Interviewer: The target is the chemotaxis protein CheW from Rhizobium meliloti: MTNAAKHLTNGGRELIAFRVGDQEFCVNIMAVREIRGWTPATPMPHAPAYVLGVINLRGAVLPIVDFSARLGMKAAEPTVRHVIIVAQVKSRVVGLLVDAVSDILTVSDRDIQPTPDIASDFERSFARGVLAIEGRMICLVELDSVFPSEEREAA

The starting binder is a nanobody: QLQLVESGGGLVQAGGSLRLSCTASGFDILLGWFRQGPGKEREFVASIYRDVDKTYYADSVKGRFTISRDNAKNTLYLQMNSLKSEDTAVYYCATGGFRGGRYSSEESYDYWGKGTRVTVSS

This is the structural model for those sequences.
């Protein structure tokens, strides 16, 4: 869905909320191809430390990223309760390991507040905004900002 | 291979109740019930997420059917009340990933039981 379609439909935006540690994050459902339970990943040599490895998803090789580690939080200890969010990030598809899906939300653009000025430089780099819903603070993540450019990785 | 086994089907009079169960070796993120009536395509009935109490129902069953789960027993339930003749179908338990953004799409479910038959007499 495009921003124009959002305007034309009186614009509810669907977000998938998920938990990592004590923190709650969300992403636009349009970036999410699927959500599935954790499957152990085959480690890759020379991958960044936040990459747990790869899995075979219906014949395609899918890199699995420890989302906690990528954000500089405590590295995950995956269990069968953990969740992989399969998301489109620029031209690639990656699996994001998170603790759990916590909600599926419909919000308007008016519900999204700016990232607080006191947030860390890194939080400001990936956060598109915040939602304050029912006493919860949920960070809306810009996935294209969380990962390095493909051009740099290929070099 | 993940296996799902439905039970609890049978013959029941209209207005009656029936509780279906589905036992699995494990469930993925999305758990669902589907049904296929005589001469009809298989249709969505209800779904629930494994890890949160978020449920969805087809309009035709809303208010009459209740989906629930017991994660400790790897069991999914469908409580069916106020049954109607149009509820006659084979009921299937299913589990899978959340794909295409749709809890009601068969595409989201990778694993299916063989079904249990429910017949509602008038």

Where do they meet?

Designer: Mainly along CheW's strand residues R33 to G37, V83 and S102 to I104, plus loop residues R58 and R81. The nanobody contributes D28 and I29 from its first binding loop, CDR1, residues 49 to 52 from CDR2, and 98 to 100 from CDR3. Numbering runs sequentially along each chain, not by an antibody scheme. All structures and binding effects here are computed, not measured.

Interviewer: Is G97W, in CDR3, likely to harm binding?

Designer: Yes, it is predicted to be harmful. Glycine only grazes CheW's I35 and R36, and with tryptophan the complex has no reliable predicted arrangement. The rigid, bulky ring may not fit there.

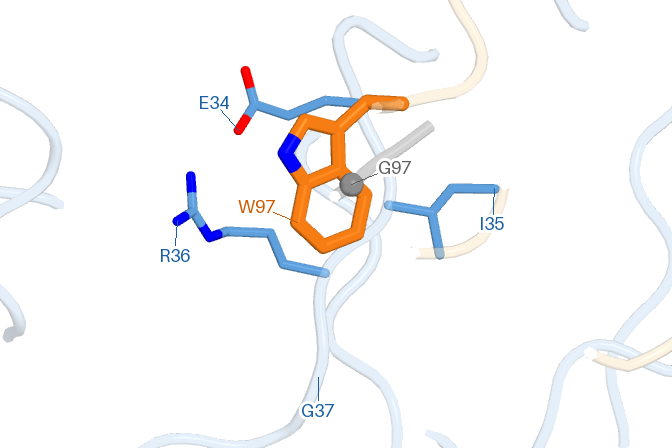
G97W beside CheW's E34 to G37, with the old side chain in gray, the new one in orange and target residues in blue. Only one of the repeated predictions is pictured each time, with dashes for its possible hydrogen bonds; the text goes by what most predictions agree on, which may be fewer bonds.

Interviewer: Would I regret ordering R99E?

Designer: Probably; predicted binding gets worse. The arginine rests against CheW's E34 and R58. Glutamate would remove the like-charge pairing with R58 but could create one with E34. That remains a guess, since the mutant cannot be placed with confidence.

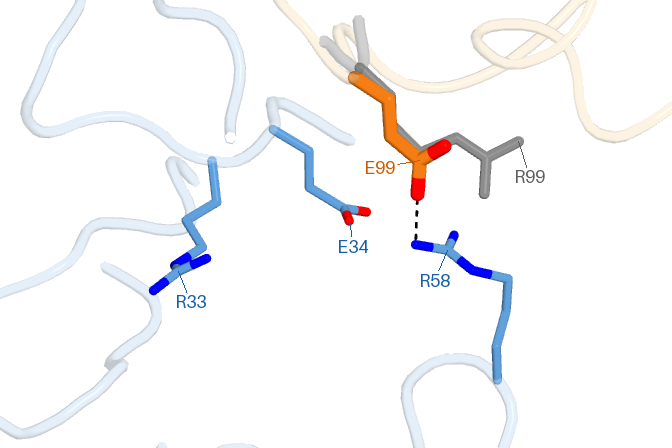
R99E with CheW's R33, E34 and R58.

Interviewer: Would you expect G100Y to help the binder engage?

Designer: Yes, it is predicted to help, and this mutant becomes the running best. Glycine's backbone hydrogen bond to CheW's R33 gives way to a tyrosine that hydrogen-bonds to H7 and lies against the target's H7 and I29. Binder V52 also gains target V101, while binder F98 loses target I104. The ring plausibly covers surface that glycine leaves bare.

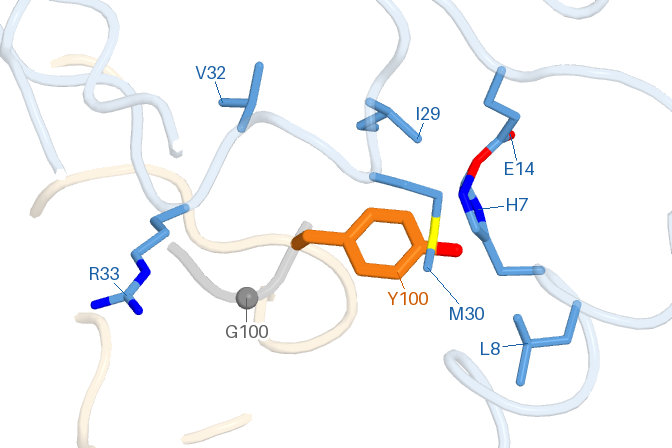
G100Y with target residues including H7, E14, I29, M30 and R33.

Interviewer: Should I prioritize K54Y, in CDR2?

Designer: No, predicted binding falls. Lysine only brushes CheW's I104, and tyrosine only brushes A4 and I104. Such marginal contacts don't explain the loss.

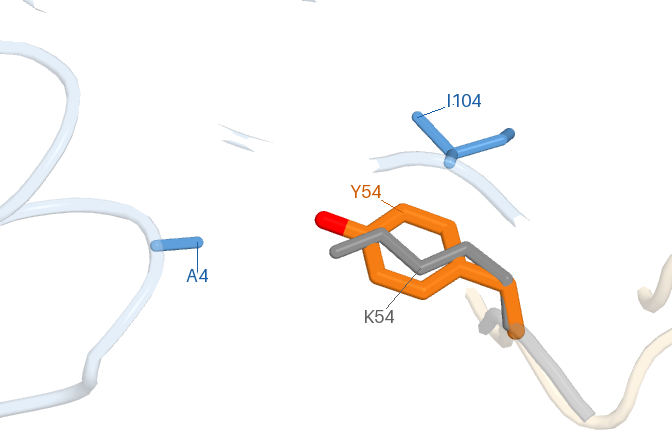
K54Y with CheW's A4 and I104.

Interviewer: Suppose someone swaps in Y49F. Is that an upgrade?

Designer: Yes, a predicted upgrade, and it joins G100Y in the running best. Both rings sit against CheW's I104, so the contacts show no cause. Perhaps tyrosine's hydroxyl is costly to bury beside that hydrophobic side chain.

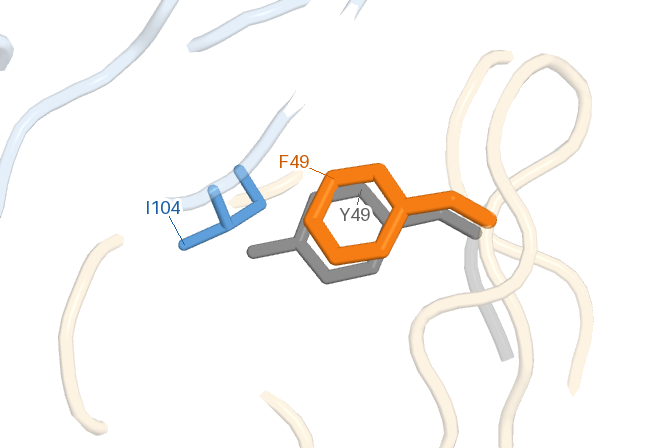
Y49F with CheW's I104.

Interviewer: Does the G97R mutant bind less well than the running best?

Designer: No, it is predicted to bind better, and the mutation carries forward. Where glycine hardly reaches the strand, arginine forms a salt bridge with CheW's E34 and leans on R36. It comes near the target's positive R58, though binder R99 no longer does. Unlike tryptophan, it offers flexibility and a charge complementing E34, which probably explains the difference.

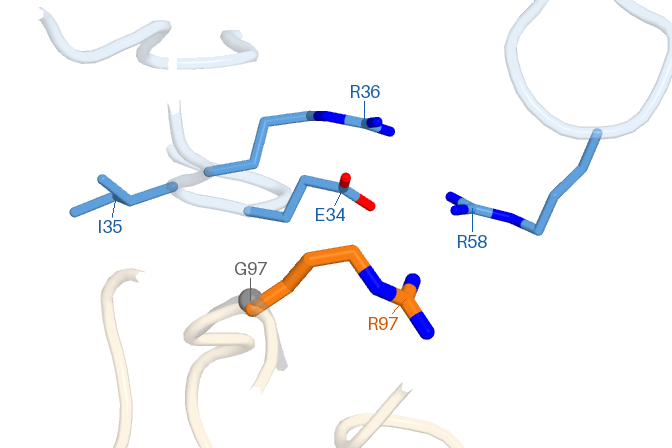
G97R with CheW's E34, I35, R36 and R58.

Interviewer: Is F49P likely to be harmful?

Designer: No, it is predicted to be about neutral, and F49 stays. Proline gives up the contact with CheW's I104, and other binder residues lose packing against the target's S102, R36 and I29. Meanwhile binder R50 and D51 gain contacts with target R81, including a salt bridge from D51, which may compensate. The ring itself seems dispensable.

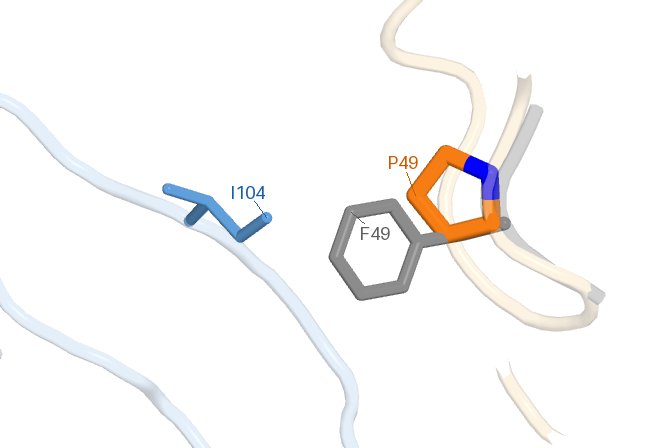
F49P with CheW's I104.

Interviewer: Is I29Y, in the binder's CDR1, something I'd regret ordering?

Designer: Probably; modelled binding weakens. Isoleucine nestles against CheW's I35, R36, G37 and V83. Tyrosine trades G37 for V101, while binder V52 loses target V101 and S102, and binder K54 loses I104. The larger ring may crowd CDR2 away from its strand.

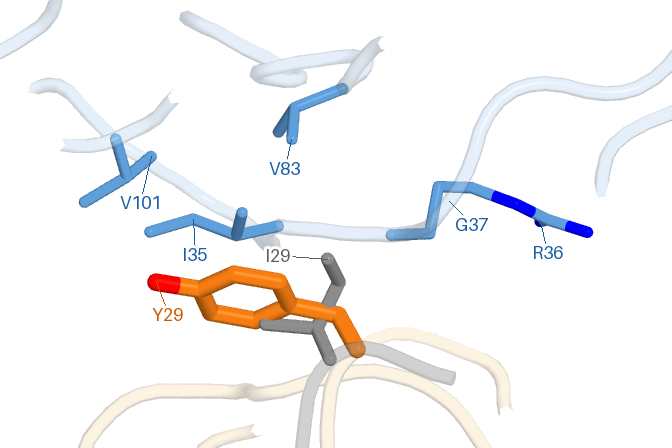
Binder I29Y with CheW's I35, R36, G37, V83 and V101.

Interviewer: Would you expect V52I to help?

Designer: Yes, it is expected to, and it enters the running best. Valine touches CheW's V101, S102 and I104; isoleucine keeps those and adds D103. Elsewhere, binder Y100 gains packing with target E14, although binder K54 and R97 lose theirs with I104 and R36. The extra carbon probably fills space along the strand.

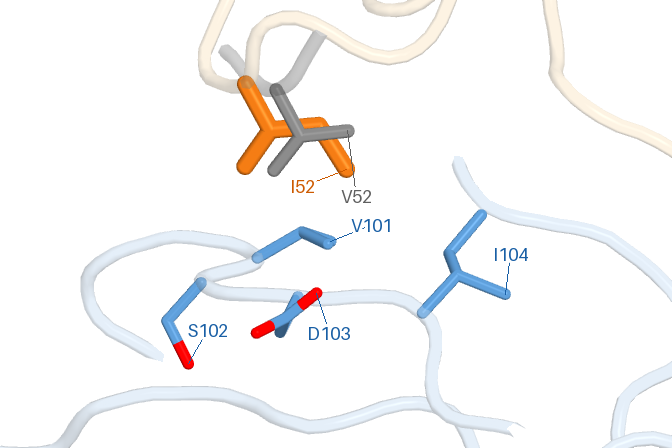
V52I with CheW's V101 to I104.

Interviewer: Does F98Y deserve priority when I choose what to make?

Designer: Not particularly; predicted binding is about the same, so F98 stays. Either ring contacts the target's I29 and I35, and the backbone hydrogen bond to I35 persists. The hydroxyl appears to add nothing.

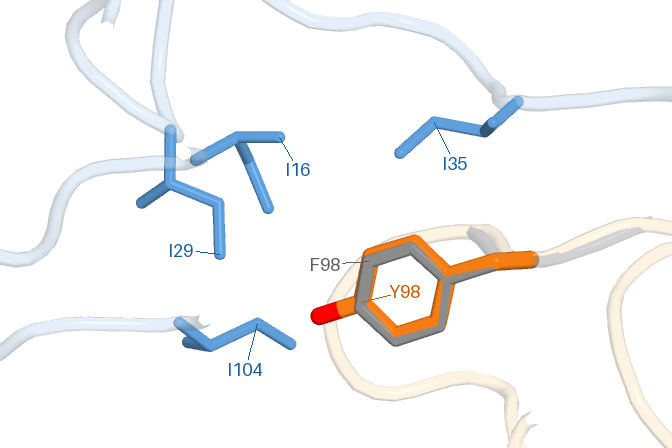
F98Y with CheW's I16, I29, I35 and I104.

Interviewer: Would swapping in R97D be an upgrade?

Designer: No, a large predicted downgrade. Arginine's salt bridge with CheW's E34 is replaced by two neighboring negative charges. Aspartate does pair with target R36, but binder D28 and R50 lose their hydrogen bonds to the target backbone, and binder I29 loses V83. Repulsion from E34 may unsettle the wider interface.

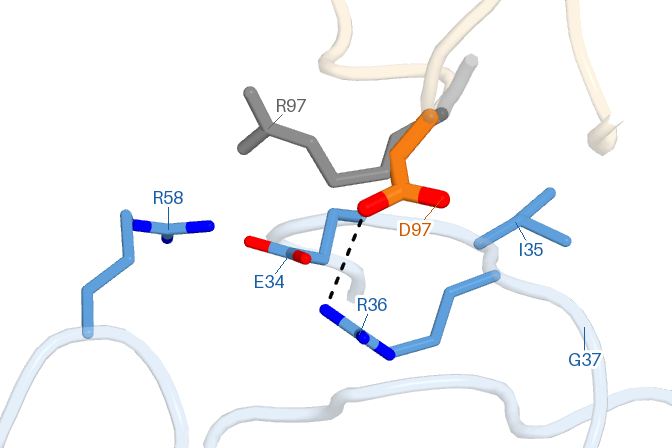
R97D with CheW's E34 to G37 and R58.

Interviewer: Does the R50I mutant bind less well than the running best?

Designer: Yes, less well in the prediction. Arginine hydrogen-bonds to the backbone of CheW's R81 despite their like charges, whereas isoleucine finds no lasting contact. Binder F49 and D51 pick up target V101, but binder I29 loses G37 and V83. The hydrogen bond may help set the binder's position.

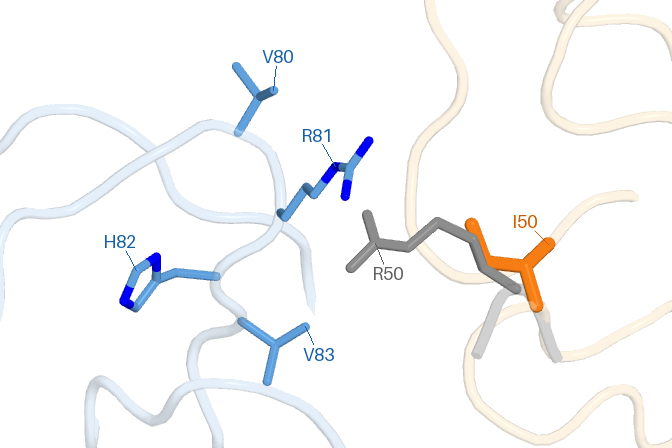
R50I with CheW's V80 to V83.

Interviewer: Is D51K likely to hurt binding?

Designer: Yes, the predicted harm is large. Aspartate forms a salt bridge with CheW's R81, and with lysine no dependable binding mode emerges. Reversing the charge probably turns attraction into repulsion.

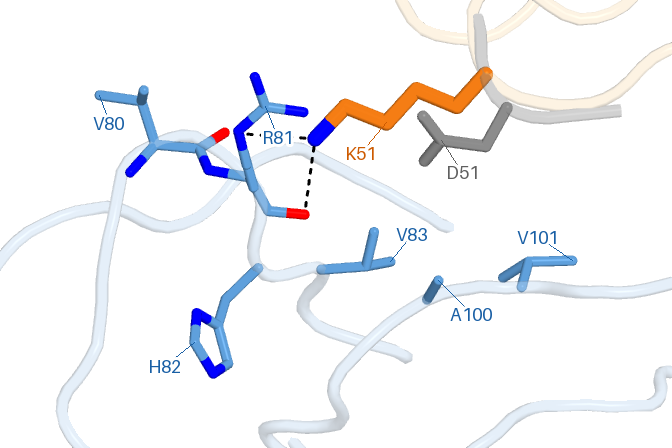
D51K with CheW's V80 to V83, A100 and V101.

Interviewer: Would I regret ordering the reversion R97G?

Designer: Probably; computed binding drops. The salt bridge and packing with CheW's E34 disappear, leaving glycine skimming the strand. Binder D28 gains a salt bridge with target R36, but binder R99 again sits near R58's like charge. This supports the idea that pairing with E34 matters.

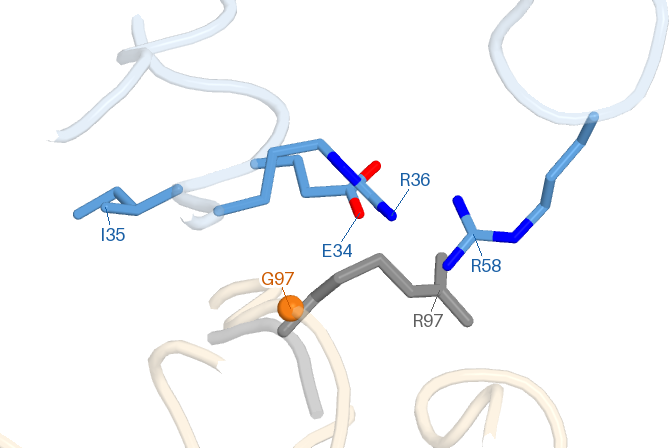
R97G with CheW's E34, I35, R36 and R58.

Interviewer: Would you expect the binder mutation I29N to help engagement?

Designer: No, it is expected to hinder it. Asparagine keeps CheW's I35 and R36 and adds a hydrogen bond to R36's backbone, but loses G37 and V83. Binder Y100 also lets go of target E14. The new bond, and scattered gains elsewhere, apparently don't repay those losses.

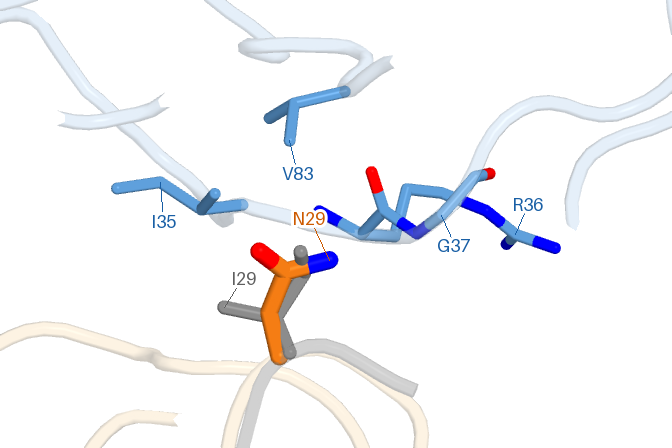
Binder I29N with CheW's I35, R36, G37 and V83.

Interviewer: Should I prioritize F98P, in CDR3?

Designer: No, predicted binding falls steeply. Phenylalanine lies against CheW's I29 and I35, and its backbone hydrogen-bonds to that of I35. Proline lacks both the aromatic ring and a backbone NH, so it could disrupt the packing and the backbone pairing together. That is an inference, as this mutant's position on the target is uncertain.

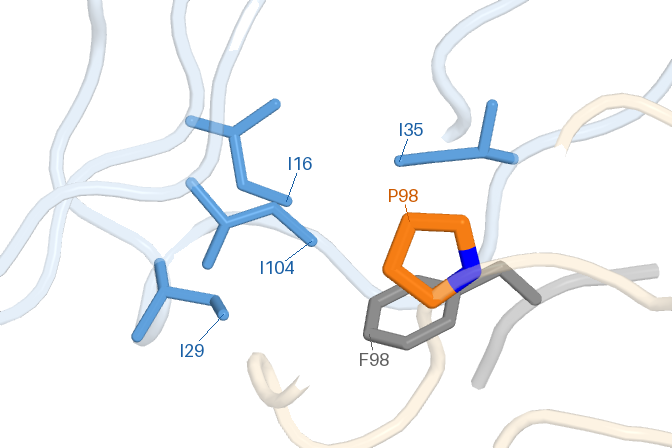
F98P with CheW's I16, I29, I35 and I104.

Interviewer: Suppose someone puts I29S into the binder. An upgrade?

Designer: No, a slight predicted downgrade. Of isoleucine's target partners, serine retains only I35, while binder R97 regains target R36. Reduced hydrophobic packing is a plausible cost, though the contacts don't explain why serine fares less badly than asparagine.

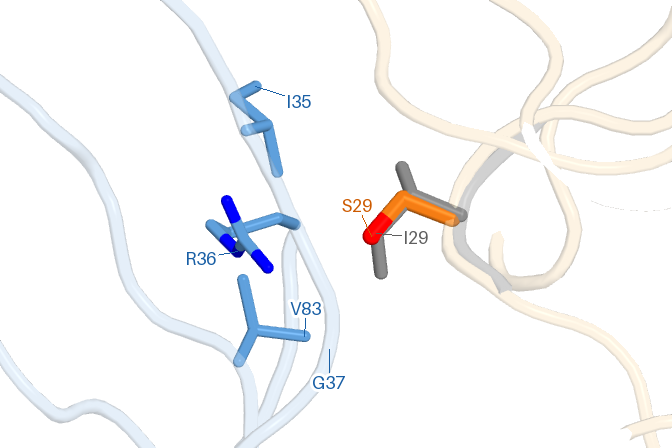
Binder I29S with CheW's I35, R36, G37 and V83.

Interviewer: Does the R50D mutant bind less well than the running best?

Designer: Yes, it is modelled to bind less well. A negative charge might seem suited to CheW's R81, yet aspartate makes no stable target contact, and arginine's hydrogen bond to that backbone is gone. Binder F49 gains target I35 and V101 while binder I29 loses V83, much as with R50I. Neither replacement side chain can donate a hydrogen bond, which suggests that donation and reach matter more here than charge.

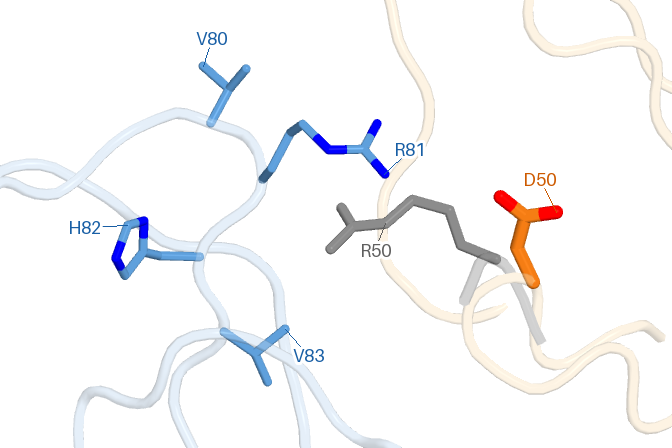
R50D with CheW's V80 to V83.

Interviewer: Which design comes out best overall?

Designer: The one carrying Y49F+V52I+G97R+G100Y, predicted to bind far better than the start, with a confidently modelled interface: QLQLVESGGGLVQAGGSLRLSCTASGFDILLGWFRQGPGKEREFVASIFRDIDKTYYADSVKGRFTISRDNAKNTLYLQMNSLKSEDTAVYYCATGRFRYGRYSSEESYDYWGKGTRVTVSS

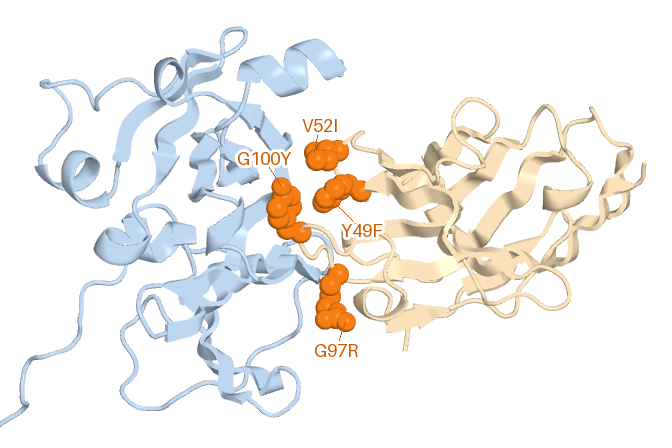
The whole final complex, with CheW in pale blue, the binder in pale orange and the side chains of Y49F+V52I+G97R+G100Y as orange spheres.

Interviewer: So what does this target want from a binder?

Designer: The predictions favor hydrophobic packing along its strands, supported by matched charges. In CDR3, that means arginine at 97 for CheW's E34, phenylalanine or tyrosine at 98 with its backbone bonded to I35, and arginine retained at 99. Tyrosine at 100 ends up hydrogen-bonded to the target's E14 and resting on its I29 and M30.

In the other loops, they favor isoleucine at binder 29 against CheW's I35 and V83, and at 52 along V101 to I104. Position 49 does best with a nonpolar residue, while binder R50 and D51 hold the backbone and charge of target R81.

They disfavor charge reversals at binder 51, 97 and 99, tryptophan or glycine at 97, proline at 98, bulky or polar replacements at 29, tyrosine at 54, and removing R50 merely because a like charge sits nearby.